Ranking minibinder variants against a PadR family regulator

The target is a PadR family transcriptional regulator from a Candidatus Bathyarchaeota archaeon, and the sequence shown may be one domain of it. The site is mostly helical, with aromatic and aliphatic side chains interspersed with charged ones.

Target sequence: MVKNFVYAFIRGLNKPIILWLLYIKPRSGYELMKEFTKLTGQKLKPGIVYPFLHHLEKGGFTVSKWIEKGKRKIKYYSLTKKGENLLDRIRNFFSMPIKELITDMLAEKGEIN

The binder is a 74-residue minibinder that meets the site with two helices.

Starting sequence: MTKREFDQLLMKLIRLLRRHLRKNQRYLARDQRKAREEGSQYAADQADITAIAIRVVQPYIGALQEIRRRLAAM

In silico complex, binder last:
């Protein structure tokens, strides 16, 4: 029962977390899935990650480049300025309601000074 | 925190998130209109940003509603 709450909550955040991880540094789709699991304890499915990365790149929110690692090439994605603006817009979706809630709670307490 | 207090917090958070969602839906419609009628690349970029932001945030509201449903079943 409790695990189902956590699962639902984290599932709603999978794309914001992907964007945040790309903001921190360039990452491959595989690295995004690994870091997501490390952070949340839950698996991020390739069927979520790669379609989202496709949409981001098509819209100019990310750029990608191939990096050689040993015998193979790995595609890394990084946020553009447009992608950073998207992340900021999403942050405001979460931060503004939280700020309003806190402000309401402080006003209800009838602060003395 | 009691179950009732937590549920009330969730309801307030959902209401505030929906308010911001509705505001951004209005911005989306405005910017889409400007992109079509004026050929504004700035408006087209803003519409793209807003559309994806809405699509990313909507599942979170659903997750909060699911948490409330499960809380009521406890």
């Amino acid at each position: 029962m409790v695990k189902n709450f956590v699962y639902a909550f984290i599932r709603g955040l999978n794309k914001p977390i992907i964007l945040w991880l790309l903001y921190i540094k360039p990452r491959s789709g595989y690295e995004l899935m690994k870091e997501f699991t490390k952070l949340t304890g839950q698996k991020l499915k390739p069927g979520i990650v790669y379609p989202f990365l496709h949409h981001l790149e098509k819209g100019g929110f990310t750029v990608s480049k191939w990096i050689e690692k040993g015998k193979r090439k790995i595609k890394y994605y990084s946020l553009t300025k447009k992608g950073e603006n998207l992340l900021d817009r999403i942050r405001n979706f979460f931060s503004m309601p939280i700020k309003e809630l806190i402000t309401d709670m402080l006003a209800e307490k009838g602060e003395i000074n | 925190m009691t179950k009732r207090e937590f549920d009330q917090l969730l309801m307030k958070l959902i209401r505030l998130l929906r308010r911001h969602l509705r505001k951004n839906q209005r911005y989306l419609a405005r910017d889409q209109r400007k992109a079509r009628e004026e050929g504004s690349q700035y408006a087209a970029d803003q519409a793209d940003i807003t559309a994806i932001a809405i699509r990313v945030v909507q599942p979170y509201i659903g997750a909060l509603q699911e948490i409330r449903r499960r809380l009521a079943a406890m």

All structures and binding outcomes here are a model's predictions, and none has been measured. Each mutant is compared with the parent sequence, the best design up to that point, and a change is carried forward only where stated.

1. Q: Binder L71, near the end of helix 2, only grazes target F5. What does L71F do?
A: Predicted binding is about the same. The new ring rests against target F5, but this added contact seems to count for little.

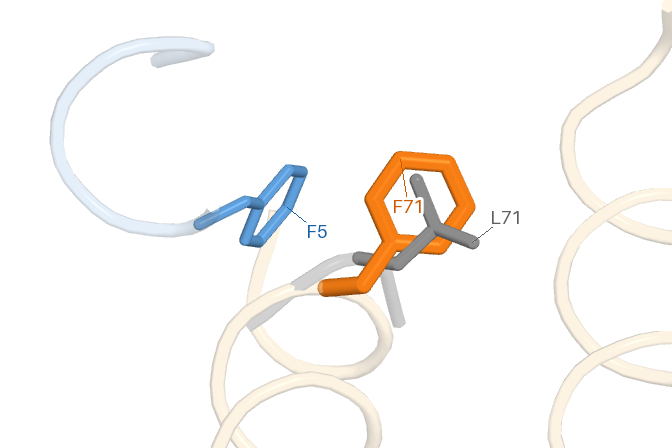
L71F is shown beside target F5, with the old side chain gray, the new one orange and the target's residues blue. Dashes in these pictures mark polar contacts in a single prediction; only those that persist from model to model count as bonds in the text.

2. Q: On helix 1, binder K12 lies against target L101 and forms a salt bridge with target E108. How does K12H fare?
A: It ranks level with the parent sequence. Histidine keeps the contact with target L101 and hydrogen-bonds to target D104, which may offset the lost salt bridge.

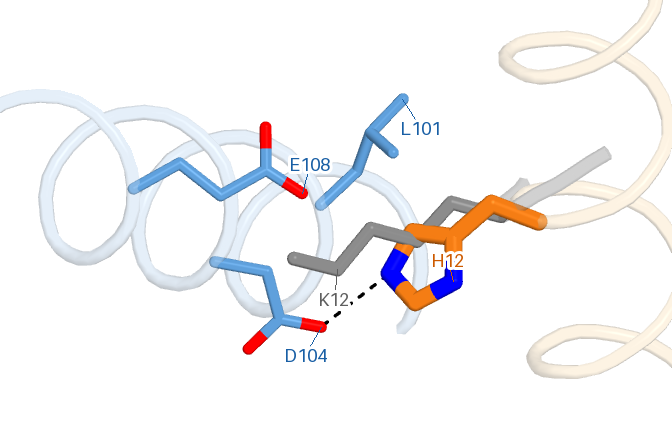
K12H is shown with target L101, D104 and E108.

3. Q: Binder R19, also on helix 1, makes a salt bridge with target E100. What follows from R19P?
A: The predicted effect is neutral. Proline has no lasting contact with the target, and the polar links from binder K12 to target E108 and from binder H20 to target E100 also go. Proline usually strains a helix as well, so the contacts do not explain this tolerance.

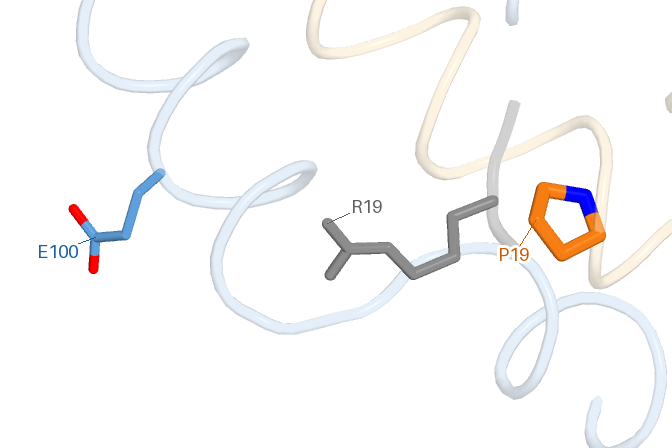
R19P is shown with target E100.

4. Q: Binder I49, on helix 2, sits among target F61, K82, N85, L86 and R89. What happens with I49E?
A: The mutant ranks far lower. The model cannot place it reliably, so its contacts are unknown. A likely cause is the cost of putting a charge where isoleucine covers a largely nonpolar surface.

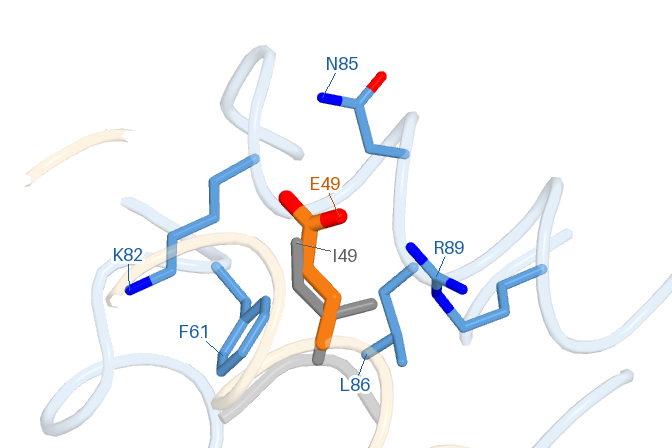
I49E is shown among target F61, K82, N85, L86 and R89.

5. Q: One turn earlier, binder Q46 hydrogen-bonds to target R89. What is the effect of Q46Y?
A: Predicted binding is much weaker, and no dependable bound structure emerges. The bulky, rigid tyrosine may be unable to fit where glutamine reaches the arginine.

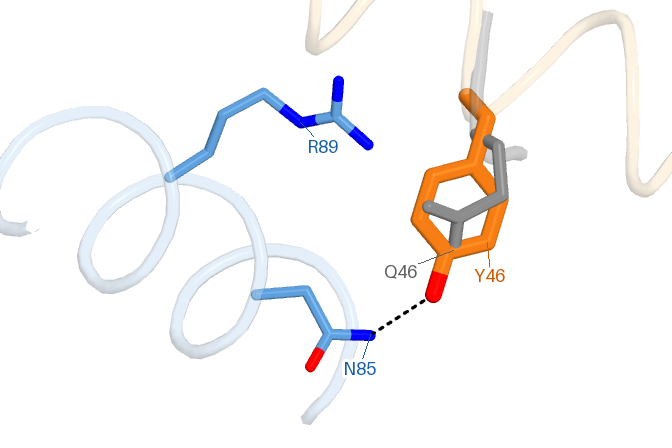
Q46Y is shown with target N85 and R89.

6. Q: Binder R70, late in helix 2, touches target N4 and F5 and hydrogen-bonds to the backbone of that asparagine. How does R70M compare?
A: It ranks higher and becomes the parent sequence. Methionine touches both residues without the hydrogen bond, and its nonpolar chain plausibly suits target F5 better than a charged one. Binder I67 also reaches target A8 and binder M74 reaches target M1, though L71F gains those same contacts without benefit.

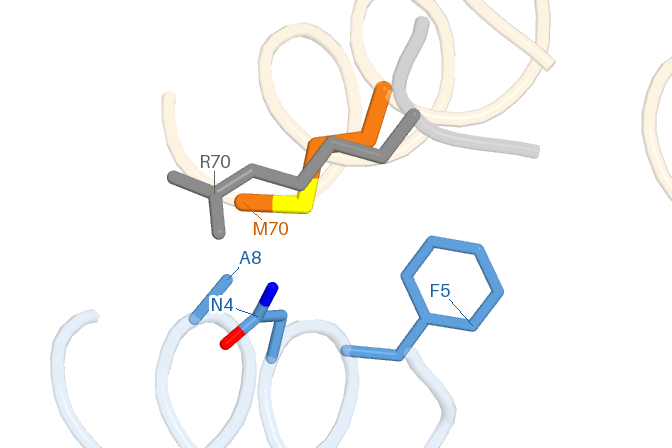
R70M is shown with target N4, F5 and A8.

7. Q: Binder A53, in the middle of helix 2, contacts target R89 and F93. What does A53F bring?
A: The ranking is essentially unchanged. Phenylalanine adds a contact with target I90, and binder L17 now meets target F93, but binder L21 and N24 lose touch with that ring. The gains and the adjustments around a large side chain may cancel.

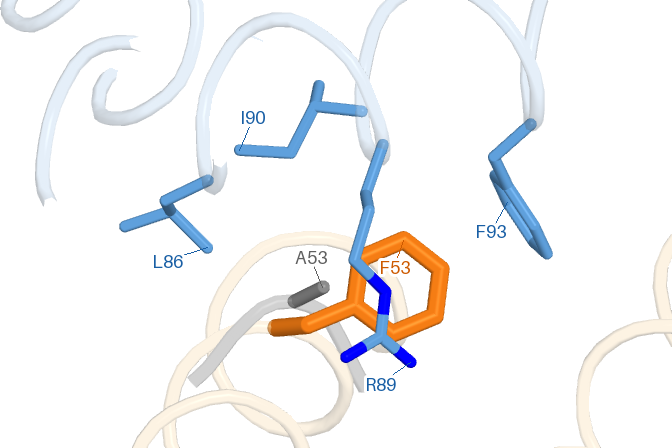
A53F is shown with target L86, R89, I90 and F93.

8. Q: Binder A63, on helix 2, is just within reach of target A8 and G12. Does A63I alter the prediction?
A: It is expected neither to help nor to hurt. Isoleucine settles against target A8, which probably offers too little surface to matter. Elsewhere, a salt bridge between binder K12 and target D104 disappears.

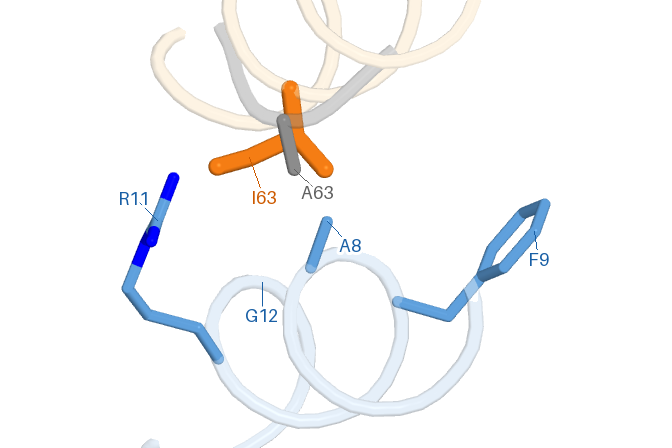
A63I is shown with target A8, F9, R11 and G12.

9. Q: Binder P59 lies within helix 2 and only brushes target G12. What comes of P59D?
A: The change is predicted to boost binding, and it joins R70M in the parent sequence. Aspartate forms a salt bridge with target K15, while other contacts shift, with binder V56 trading target F52 for F94. The charge pair is a likely reason, and removing proline may also steady the helix.

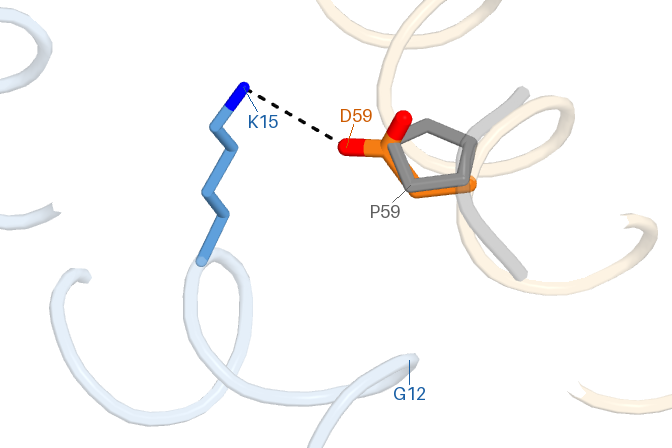
P59D is shown with target G12 and K15.

10. Q: Binder I67, on helix 2, nestles against target F5, A8 and F9. Where does I67F rank?
A: It ranks alongside the parent sequence. Phenylalanine keeps only target F5, and binder M74 loses target M1. Contact between the two rings may make up for the narrower reach.

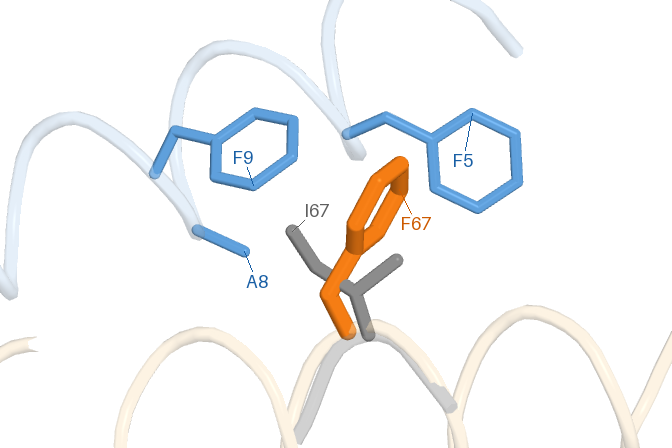
I67F is shown with target F5, A8 and F9.

11. Q: Binder T50, on helix 2, hydrogen-bonds to target R89. What does T50E do?
A: Predicted binding holds steady. Glutamate makes a salt bridge with the same arginine, and binder D48 loses contact with target F61. One polar partner appears to serve about as well as the other.

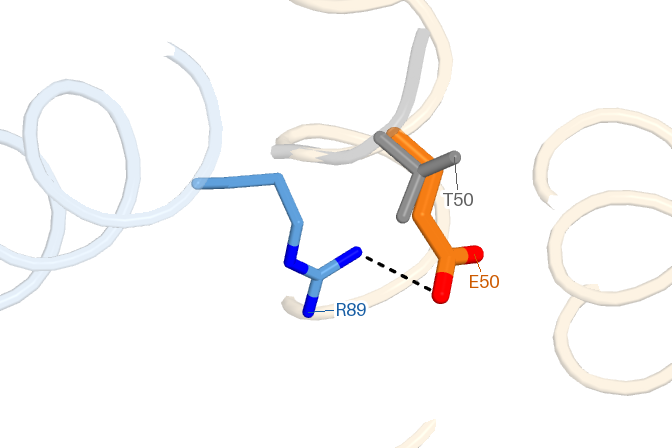
T50E is shown with target R89.

12. Q: In the current parent sequence, binder L71 rests against target F5. How does L71I fare?
A: The predicted effect is negligible. Isoleucine touches the same ring, and together with L71F this suggests that the position accepts nonpolar side chains of various shapes.

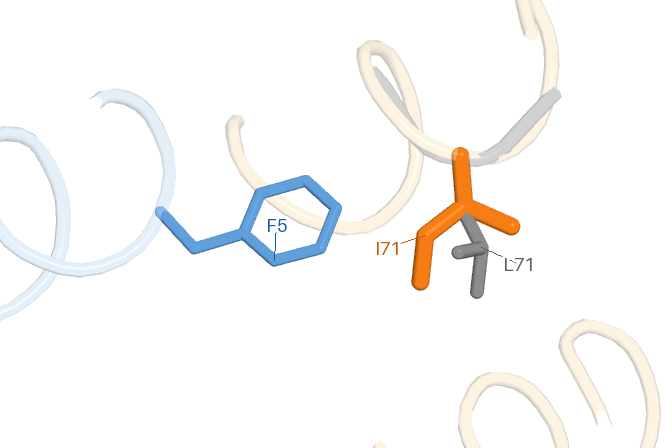
L71I is shown with target F5.

13. Q: With P59D/R70M in place, binder I49 contacts target F61, K82, L86 and R89. What does I49E do in this background?
A: It is predicted to diminish binding sharply. Glutamate retains only target F61. The carboxylate presumably favors water over target L86 and the hydrocarbon stems of target K82 and R89.

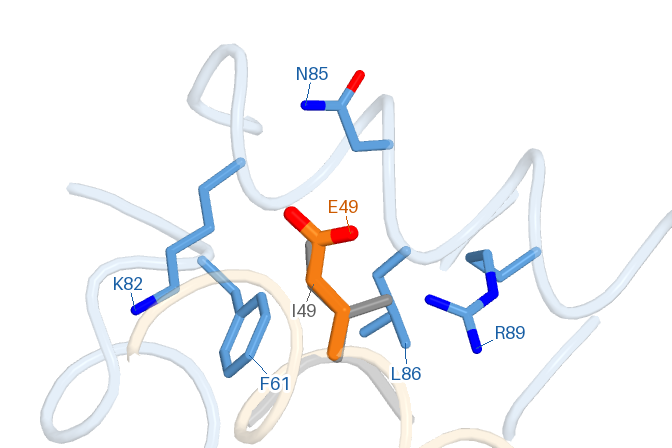
I49E is shown with target F61, K82, N85, L86 and R89.

14. Q: Binder I49 has those same neighbors when I49V shortens it by one carbon. What is the result?
A: The mutant ranks lower. Valine touches target N85, L86 and R89 but misses target F61 and K82. Nonpolar character alone seems insufficient without the reach to span this patch.

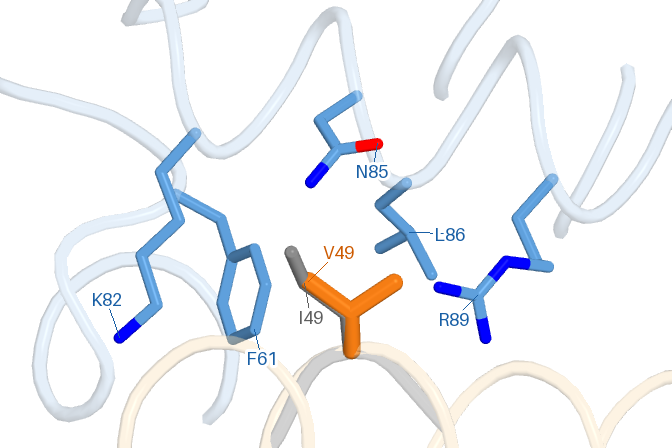
I49V is shown among target F61, K82, N85, L86 and R89.

15. Q: Binder L9, on helix 1, lies against target L101 and M105. What happens with L9M?
A: Predicted binding is much as before. Methionine keeps target L101 and gives up target M105, which suggests that the latter contact contributes little.

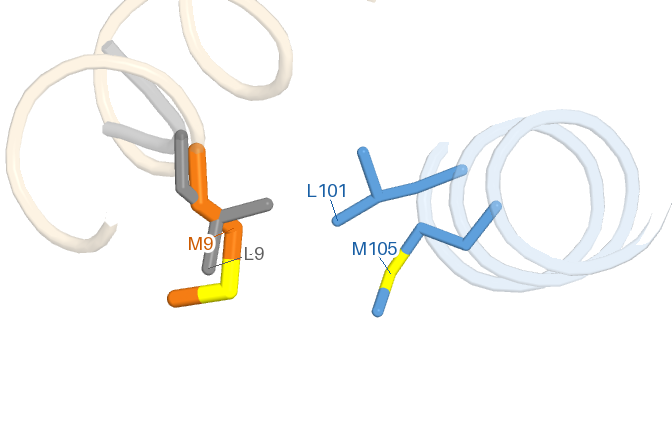
L9M is shown with target L101 and M105.

16. Q: Binder A53 now touches only target F93. How does A53L compare?
A: Predicted binding is stronger, and the change enters the parent sequence. Leucine contacts target R89, I90 and F93, while binder L17 and V57 gain target F94 and binder L21 loses target F93. Phenylalanine reaches the same residues in an earlier parent sequence without benefit, so fit probably matters: the smaller, more flexible leucine may fill the space while letting its neighbors close in.

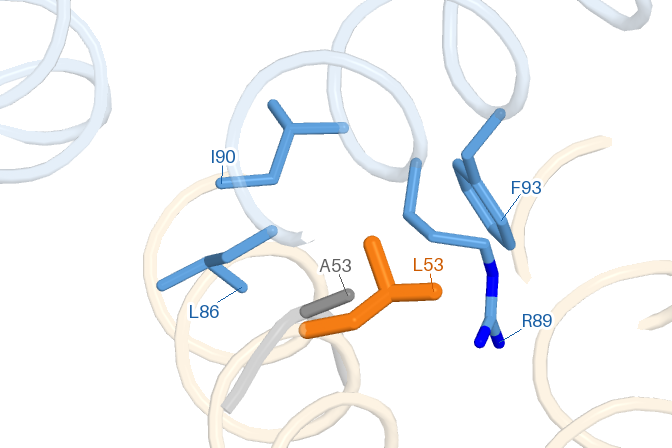
A53L is shown with target L86, R89, I90 and F93.

17. Q: Binder D48, on helix 2, touches target F61 and K82 and forms a salt bridge with that lysine. What is the effect of D48Y?
A: The predicted effect is strongly negative. Tyrosine lies against target G59 and F61 and hydrogen-bonds to the backbone of target H55, but neither it nor binder I49 contacts target K82. The new contacts apparently cannot replace the hold on the lysine.

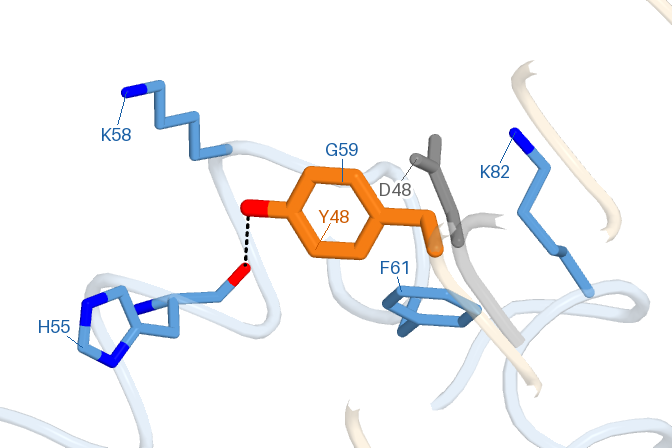
D48Y is shown with target H55, K58, G59, F61 and K82.

18. Q: In the A53L/P59D/R70M background, binder I49 still sits against target F61, K82, L86 and R89. How does I49E fare here?
A: It is expected to hurt. Glutamate keeps target F61 and forms a salt bridge with target R89, but it loses target K82 and L86, and binder L53 loses the arginine. The charge pair may explain why the penalty is smaller than in the earlier backgrounds.

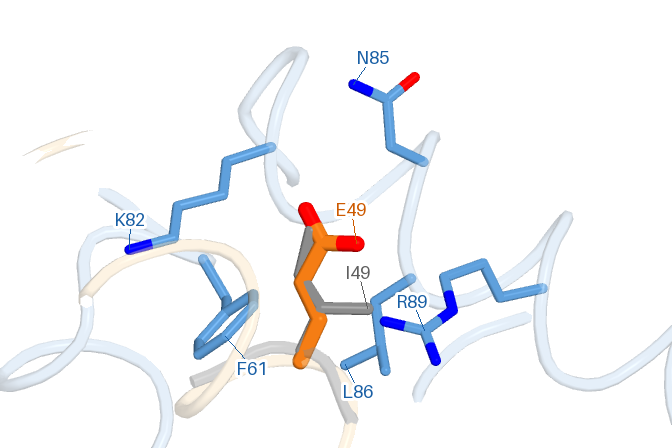
I49E is shown beside target F61, K82, N85, L86 and R89.

19. Q: I49K puts a positive charge where binder I49 meets target F61, K82, L86 and R89. Where does it rank?
A: It ranks lower than the parent sequence. Lysine keeps target F61 and K82 but loses target L86 and R89. Repulsion from the basic neighbors may contribute, though the penalty for either charge points to lost nonpolar packing.

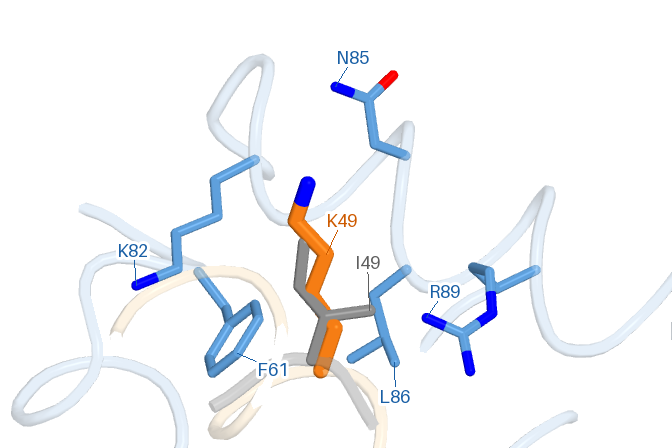
I49K is shown among target F61, K82, N85, L86 and R89.

The best design overall carries A53L/P59D/R70M and ranks far higher than the starting sequence.

Final sequence: MTKREFDQLLMKLIRLLRRHLRKNQRYLARDQRKAREEGSQYAADQADITAILIRVVQDYIGALQEIRRMLAAM

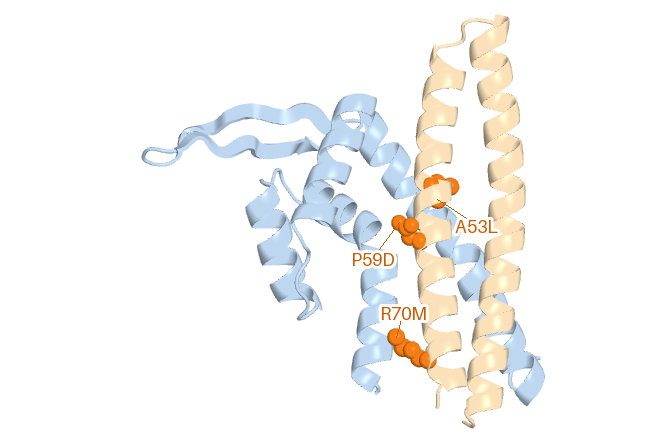
The whole final complex is shown with the target pale blue, the binder pale orange and the side chains that differ from the start as orange spheres.

The predictions favor a binder whose helix 2 lays a nonpolar stripe along the target. Binder position 49 does best with isoleucine, spanning target F61, K82, L86 and R89. Leucine is preferred at binder position 53, against target R89, I90 and F93, and methionine at position 70, beside target F5. Binder I52, V56, V57 and Y60 complete the stripe, and L13, L16 and L17 on helix 1 cover target F94, P97 and L101, although no mutant tests these positions.

Beside the stripe, the predictions favor polar partners for the target's basic residues: binder D48 for target K82 and binder D59 for target K15. They also favor keeping binder Q46, which hydrogen-bonds to target R89 in the starting design. They argue against a charge or the shorter valine at binder position 49, and against tyrosine at 46 or 48. The changes tried at binder positions 9, 12, 19, 50, 63, 67 and 71 leave predicted binding about the same, so these positions appear to allow more freedom.